The binder covers a surface of a STAS domain-containing protein from Rubinisphaera where loops and a bit of strand meet neighboring helices, mixing hydrophobic side chains with acidic ones.

Target sequence: MSEYTKNFQPFYFSLEPNGKIAVVRFKHPRLSEEDNIEQLGFELMHIVDQLGYNQIILSMKGVEWVTSSILGKLIHLHRHLQRINGELALCELAPGVVDVMETSRLHTYFCILPGVEESIAQFETEK

Starting nanobody: QVQLVESGGGLAQAGGSLRLSCAASGRTSSLLAMAWFRQPPGKEREFVAAGVFTYGRTYYADSVKGRFTISRDNAKNTVYLQMNSLKPEDTAVYYCAASPRISVDDSGDYAYWGQGTQVTVSS

Co-folded model of the target and the binder:
Amino acid sequence: MSEYTKNFQPFYFSLEPNGKIAVVRFKHPRLSEEDNIEQLGFELMHIVDQLGYNQIILSMKGVEWVTSSILGKLIHLHRHLQRINGELALCELAPGVVDVMETSRLHTYFCILPGVEESIAQFETEK
Amino acid sequence: QVQLVESGGGLAQAGGSLRLSCAASGRTSSLLAMAWFRQPPGKEREFVAAGVFTYGRTYYADSVKGRFTISRDNAKNTVYLQMNSLKPEDTAVYYCAASPRISVDDSGDYAYWGQGTQVTVSS
Repeated sequence: MSEYTKNFQPFYFSLEPNGKIAVVRFKHPRLSEEDNIEQLGFELMHIVDQLGYNQIILSMKGVEWVTSSILGKLIHLHRHLQRINGELALCELAPGVVDVMETSRLHTYFCILPGVEESIAQFETEK
Repeated sequence: QVQLVESGGGLAQAGGSLRLSCAASGRTSSLLAMAWFRQPPGKEREFVAAGVFTYGRTYYADSVKGRFTISRDNAKNTVYLQMNSLKPEDTAVYYCAASPRISVDDSGDYAYWGQGTQVTVSS
């Protein structure tokens, strides 16, 4: 890990390294604060641009609500990872989050898996 | 590979009930969705019902809502279609489909298909 990993203290999530895979665990039940959406986007992109991960799992456990603006940041991360031949998986979605995903037609756009273990297994077999 | 075997089809009277079963075998742990499609005589195959296992949701075509119920027995890797209040227009070959990805009503998203079971509803 770079020296910047030691100083990276994201507000919106904790980062749990698992070999070459970054497991992101969101801290808050709502991801909807308008003034902080750009900070969330920055924190997510930092994992790729500064810490060098190209395999990311977003655990949505405990997240009960997201806005379309937050989904926009996840789409941006996904597209960025695709450009560098990386992978993104989402898991552990609550019913409210699934509702927003379906309304936005993103439920088949993202790779959505039941949990972190299943997502790790998927990344290790899809090469 | 995954193999799907449908059963439970047959002849029913209008207003009656049938229960279809779809048993999955092989590498079933990777499946995230299973669905029922049907092909009425002389018509294109159409969506009936789906279950997405990832977050436990079920989906139904408007023509069957309130009459048909999809359910799953996880221990047996088996999906059921309970068909109540049957109508002559429910007459079709019913197909079970399965996918290793989240899939709902688009038949093109399903990687595995059964051979079908005939359901005939007389008036």

Numbering runs sequentially along each chain, not by an antibody scheme. All structures and binding effects here are computed rather than measured, so they may be mistaken.

At the start, the binder's L32 (CDR1), T54 and Y55 (CDR2) and I102 (CDR3) together cover the target's V98, I112, L113 and P114. Binder R57 and Y59 (CDR2) meet the acidic helix that carries target D99 and E102. Each variant is made from and compared with the reference, the best design so far.

## F53W in CDR2

F53W leaves computed binding about the same, and the starting design remains the reference. Neither phenylalanine nor the larger tryptophan keeps up a contact with the target, which may be why the extra ring makes no difference in this design.

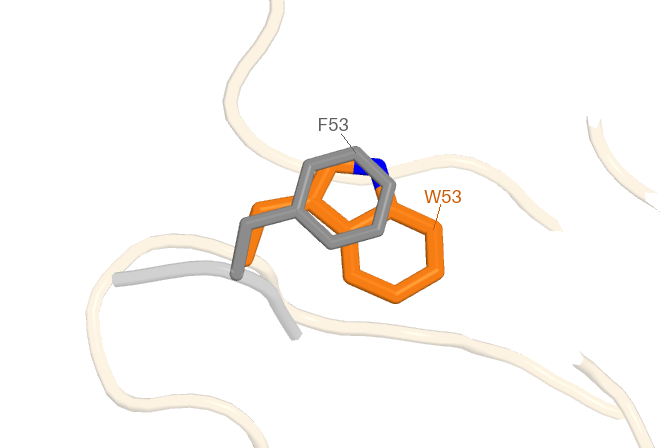
F53W is shown with the old side chain in gray and the new one in orange; target residues, blue in close-ups, are too distant to appear here. Only one of the repeated predictions is pictured each time, with dashes for its possible hydrogen bonds; the description keeps to bonds found in a majority of the models.

## S29F in CDR1

No real change in binding is predicted for S29F, so it is not kept. The small polar serine has no lasting partner on the target, and the aromatic ring finds none either.

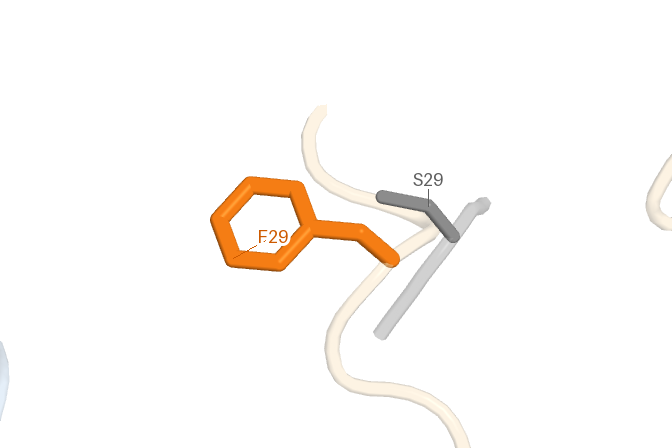
S29F is shown with no target residue near enough to draw.

## R57S in CDR2

R57S is predicted to diminish binding sharply and is dropped. The binder's arginine forms salt bridges with target D99 and E102, hydrogen-bonds to the backbone of P95 and lies against V98. Serine is uncharged and much shorter, so it probably cannot replace these interactions. The variant has no reliable modelled position on the target.

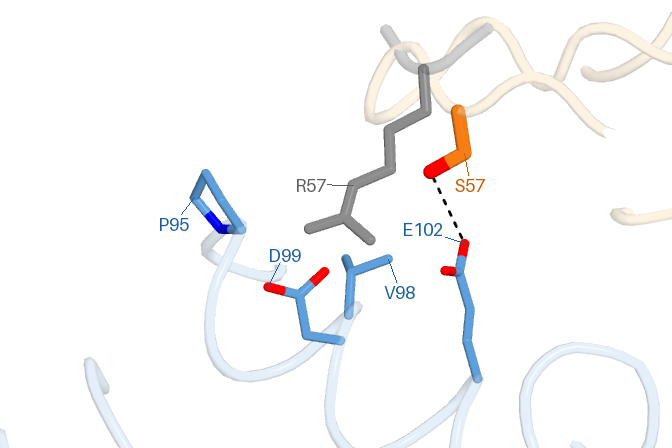
R57S is shown beside target P95, V98, D99 and E102.

## T54F in CDR2

Computed binding goes down with T54F, and threonine stays. In the reference it rests against target I112, L113 and P114. A phenyl ring may be too bulky for that spot, though the variant's placement is too uncertain to show this.

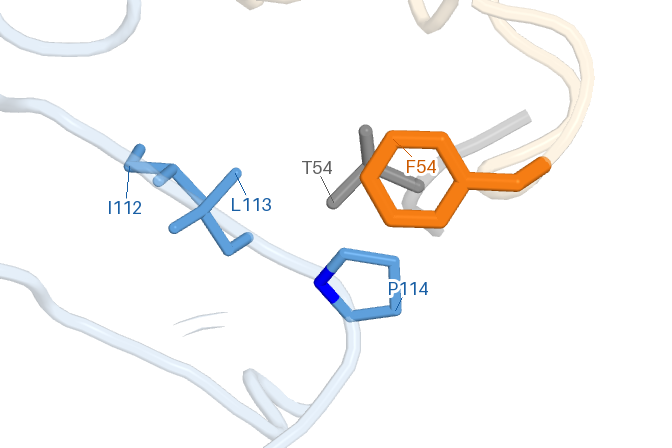
T54F appears with target I112, L113 and P114.

## R57Y in CDR2

With R57Y, computed binding falls steeply, leaving the reference unchanged. Tyrosine offers more reach than serine and can donate a hydrogen bond, but it has no positive charge to pair with target D99 and E102. No dependable bound arrangement emerges, and losing the salt bridges is a likely cause.

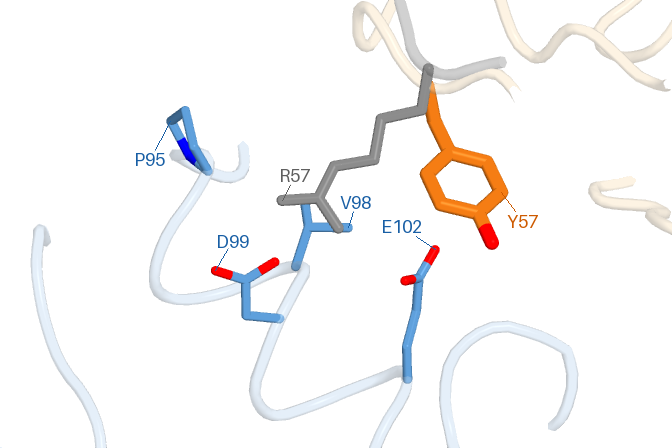
R57Y is laid onto the reference pose, with target P95, V98, D99 and E102.

## R57F in CDR2

The swap R57F is predicted to diminish binding greatly and is discarded. Phenylalanine could in principle cover target V98, but it offers nothing to the two carboxylates or the P95 backbone, and the complex cannot be modelled with confidence. Small polar, polar aromatic and nonpolar aromatic replacements all fare badly, suggesting that arginine's charge and reach are what matter.

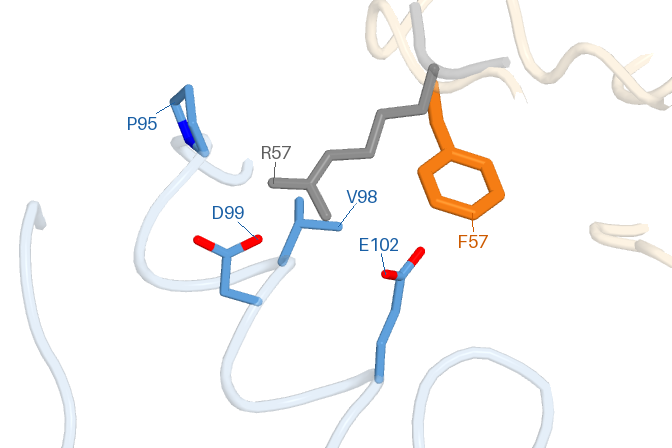
R57F is overlaid on the reference pose next to target P95, V98, D99 and E102.

## I102W in CDR3

I102W is predicted to boost binding strongly, and this variant becomes the reference. Isoleucine touches only target I112. Tryptophan spreads across target V98, H107 and I112, and its backbone hydrogen-bonds to the backbone of I112. The broad indole plausibly covers this largely hydrophobic patch more completely.

The nanobody also shifts. Binder L32 gains contact with target I112, and binder Y55 settles against target L93 and hydrogen-bonds to its backbone. Binder T54 leaves target I112, L113 and P114. Some of the gain may therefore come from the new seating.

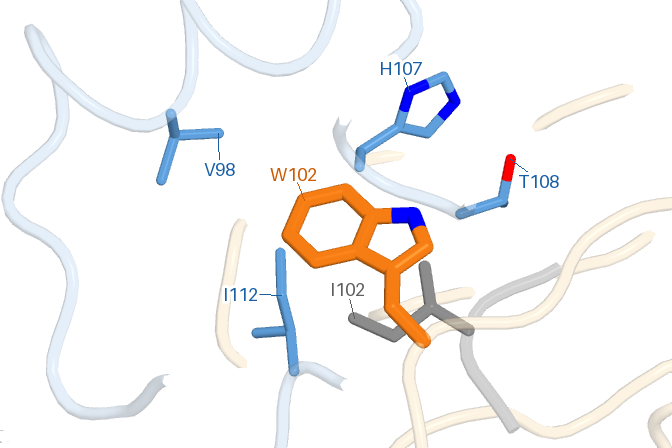
I102W is shown among target V98, H107, T108 and I112.

## S30G in CDR1

Computed binding holds steady with S30G, which is not carried forward. Serine and glycine both merely graze target P114 and E118, so the hydroxyl seems to contribute little at this edge of the interface.

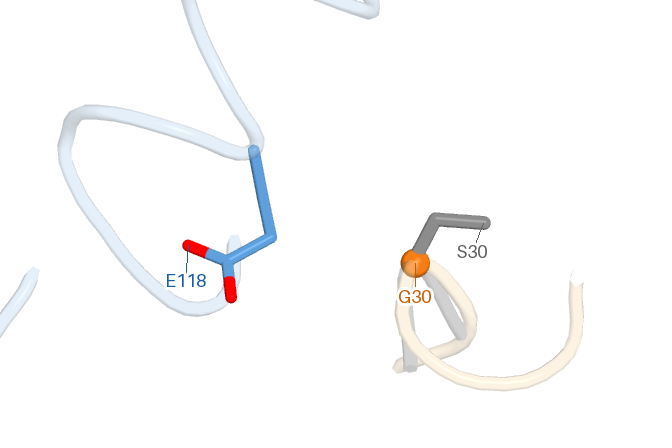
S30G is shown near target E118.

## S103G in CDR3

S103G sends computed binding down, so serine is retained. Neither residue holds a contact with the target, but the interface changes elsewhere. Binder L32 loses target I112 and L113, and binder Y55 loses its hydrogen bond to the target's L93 backbone. In exchange, Y55 meets target E92 and I112, and binder T54 regains target P114. Glycine may loosen the loop right beside binder W102, disturbing how the nanobody sits.

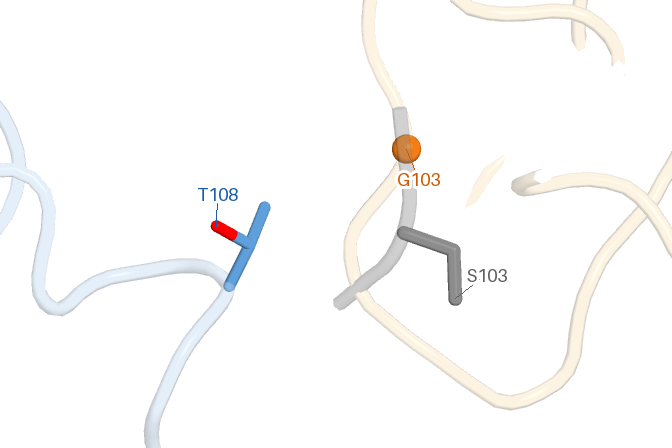
S103G appears alongside target T108.

## F53W alongside W102

Made on the reference that carries I102W, F53W is predicted to boost binding, and F53W/I102W becomes the reference. Position 53 still has no persistent contact with the target, before or after the swap. Nearby, binder Y55 gains contact with target I112 and trades its hydrogen bond to the L93 backbone for one to the L113 backbone. Binder L32 lets go of target I112.

The benefit appears indirect, perhaps through the shape of CDR2. The same swap is neutral in the starting design, so its value seems to depend on the interface that I102W creates.

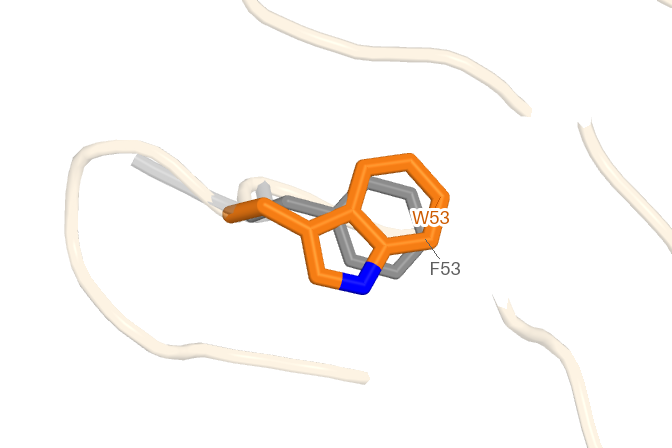
F53W is shown with no target residue within drawing distance.

## W102R in CDR3

Computed binding drops a long way with W102R, and tryptophan is kept. The swap removes the indole that covers target V98, H107 and I112, and leaves no trustworthy bound structure. Arginine is long, but its flexible, charged side chain probably suits this patch poorly. Together with the isoleucine result, this points to a need for broad, mostly nonpolar surface.

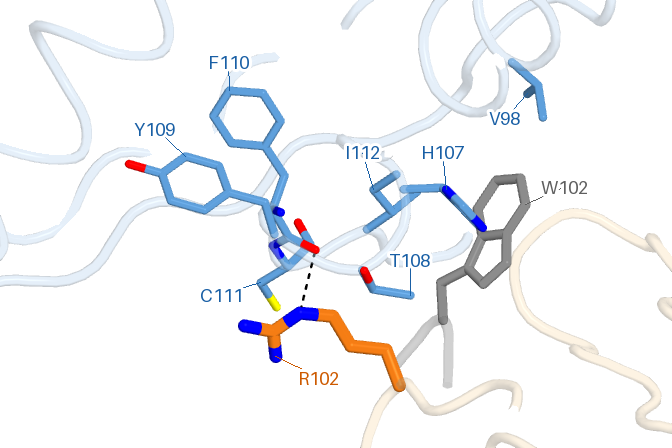
W102R is shown with nearby target residues including V98, H107 and I112.

## R27T in CDR1

R27T makes no appreciable difference to predicted binding, and the reference stands. Arginine only brushes target A121, and threonine has no stable contact at all. Unlike binder R57, this arginine forms no salt bridge with the target, which may explain why it is dispensable.

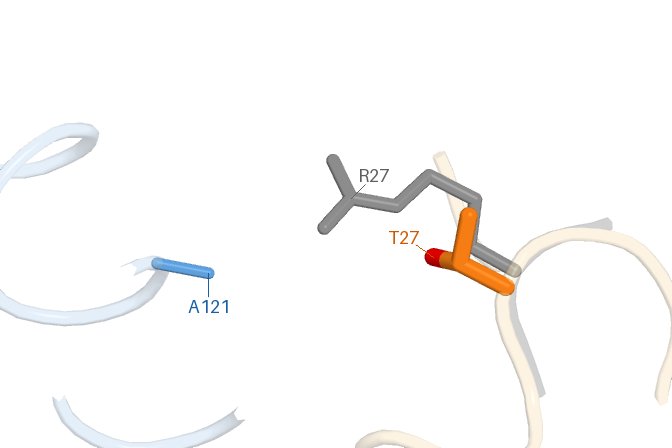
R27T is shown near target A121.

## L32W in CDR1

L32W is predicted to diminish binding severely, so leucine stays. Leucine sits against target L113 and P114, whereas tryptophan meets P114 and the acidic E118 and gives up L113. Binder T54 picks up target P114 and binder Y55 picks up target L113, apparently without compensating. The large ring may not fit where leucine does, although the contacts alone do not explain the size of the loss.

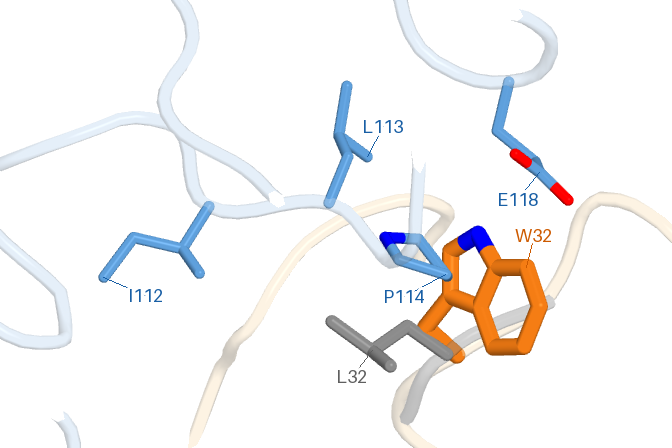
L32W appears with target I112, L113, P114 and E118.

## A33S in CDR1

Predicted binding is essentially unchanged by A33S, and the swap is not adopted. Neither alanine nor serine engages the target consistently, so the added hydroxyl has no evident partner there.

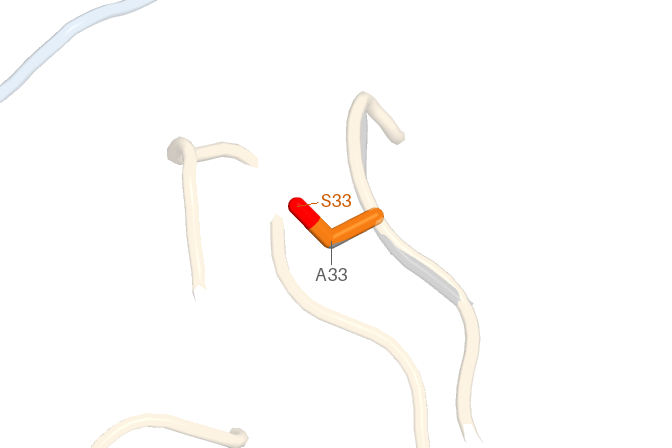
A33S is shown without target residues, as none lies close enough.

## Y55I in CDR2

Y55I brings computed binding down heavily and is set aside. The binder's tyrosine lies against target L93, V98 and I112 while hydrogen-bonding to the backbones of E92 and L113. Isoleucine is hydrophobic but lacks both the ring and the hydroxyl, so it probably cannot do both jobs. The variant has no convincing placement, and this swap cannot separate the two losses.

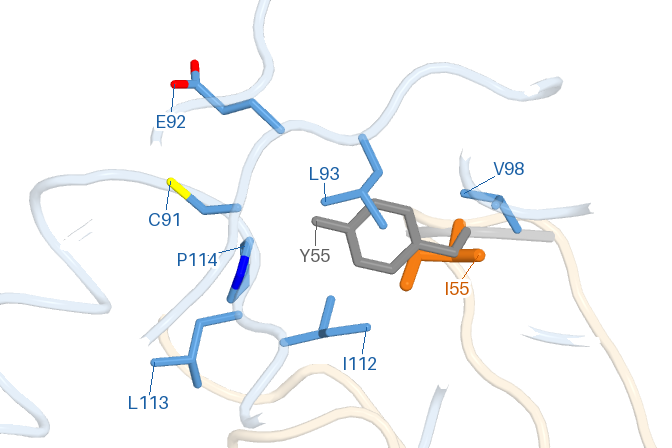
Y55I is shown among target residues including E92, L93, V98, I112 and L113.

## The resulting design

The best design overall is F53W/I102W, with a confidently modelled interface and predicted binding far above that of the starting nanobody.

Final sequence: QVQLVESGGGLAQAGGSLRLSCAASGRTSSLLAMAWFRQPPGKEREFVAAGVWTYGRTYYADSVKGRFTISRDNAKNTVYLQMNSLKPEDTAVYYCAASPRWSVDDSGDYAYWGQGTQVTVSS

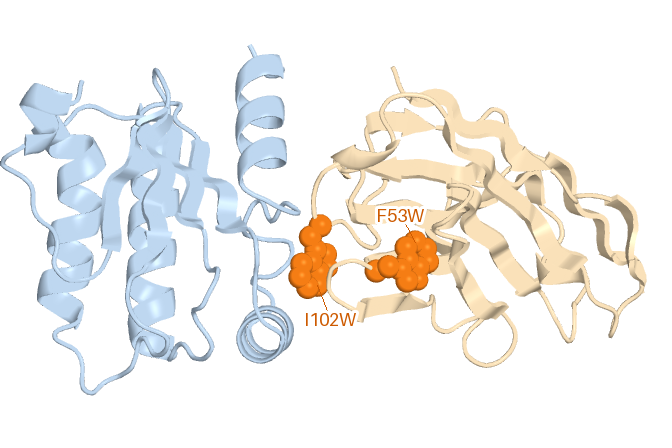
The whole final complex shows the target in pale blue and the binder in pale orange, with the side chains changed by F53W/I102W as orange spheres.

## What this target wants

The predictions favor two aromatic binder residues over the target's V98 and I112. Tryptophan at 102 also reaches target H107 and pairs its backbone with that of I112. Tyrosine at 55 adds contact with target L93 and hydrogen bonds to the E92 and L113 backbones. Beside them, the preferred residue at binder position 57 is arginine, whose long, positive side chain bridges to target D99 and E102.

At binder position 32, a medium-sized hydrophobic leucine suits target L113 and P114. Binder Y59, P100 and R101 complete the modelled interface at target E102, Q122 and C111 respectively, though no variant tests them. Away from direct contact, the predictions favor tryptophan at 53 once W102 is present, and serine over glycine at 103.

The computed results argue against uncharged replacements at 57, arginine or a return to isoleucine at 102, isoleucine at 55 and tryptophan at 32. Phenylalanine at 54 is also disfavored, at least in the starting pose. The swaps tried at binder positions 27, 29, 30 and 33 leave predicted binding about where it is.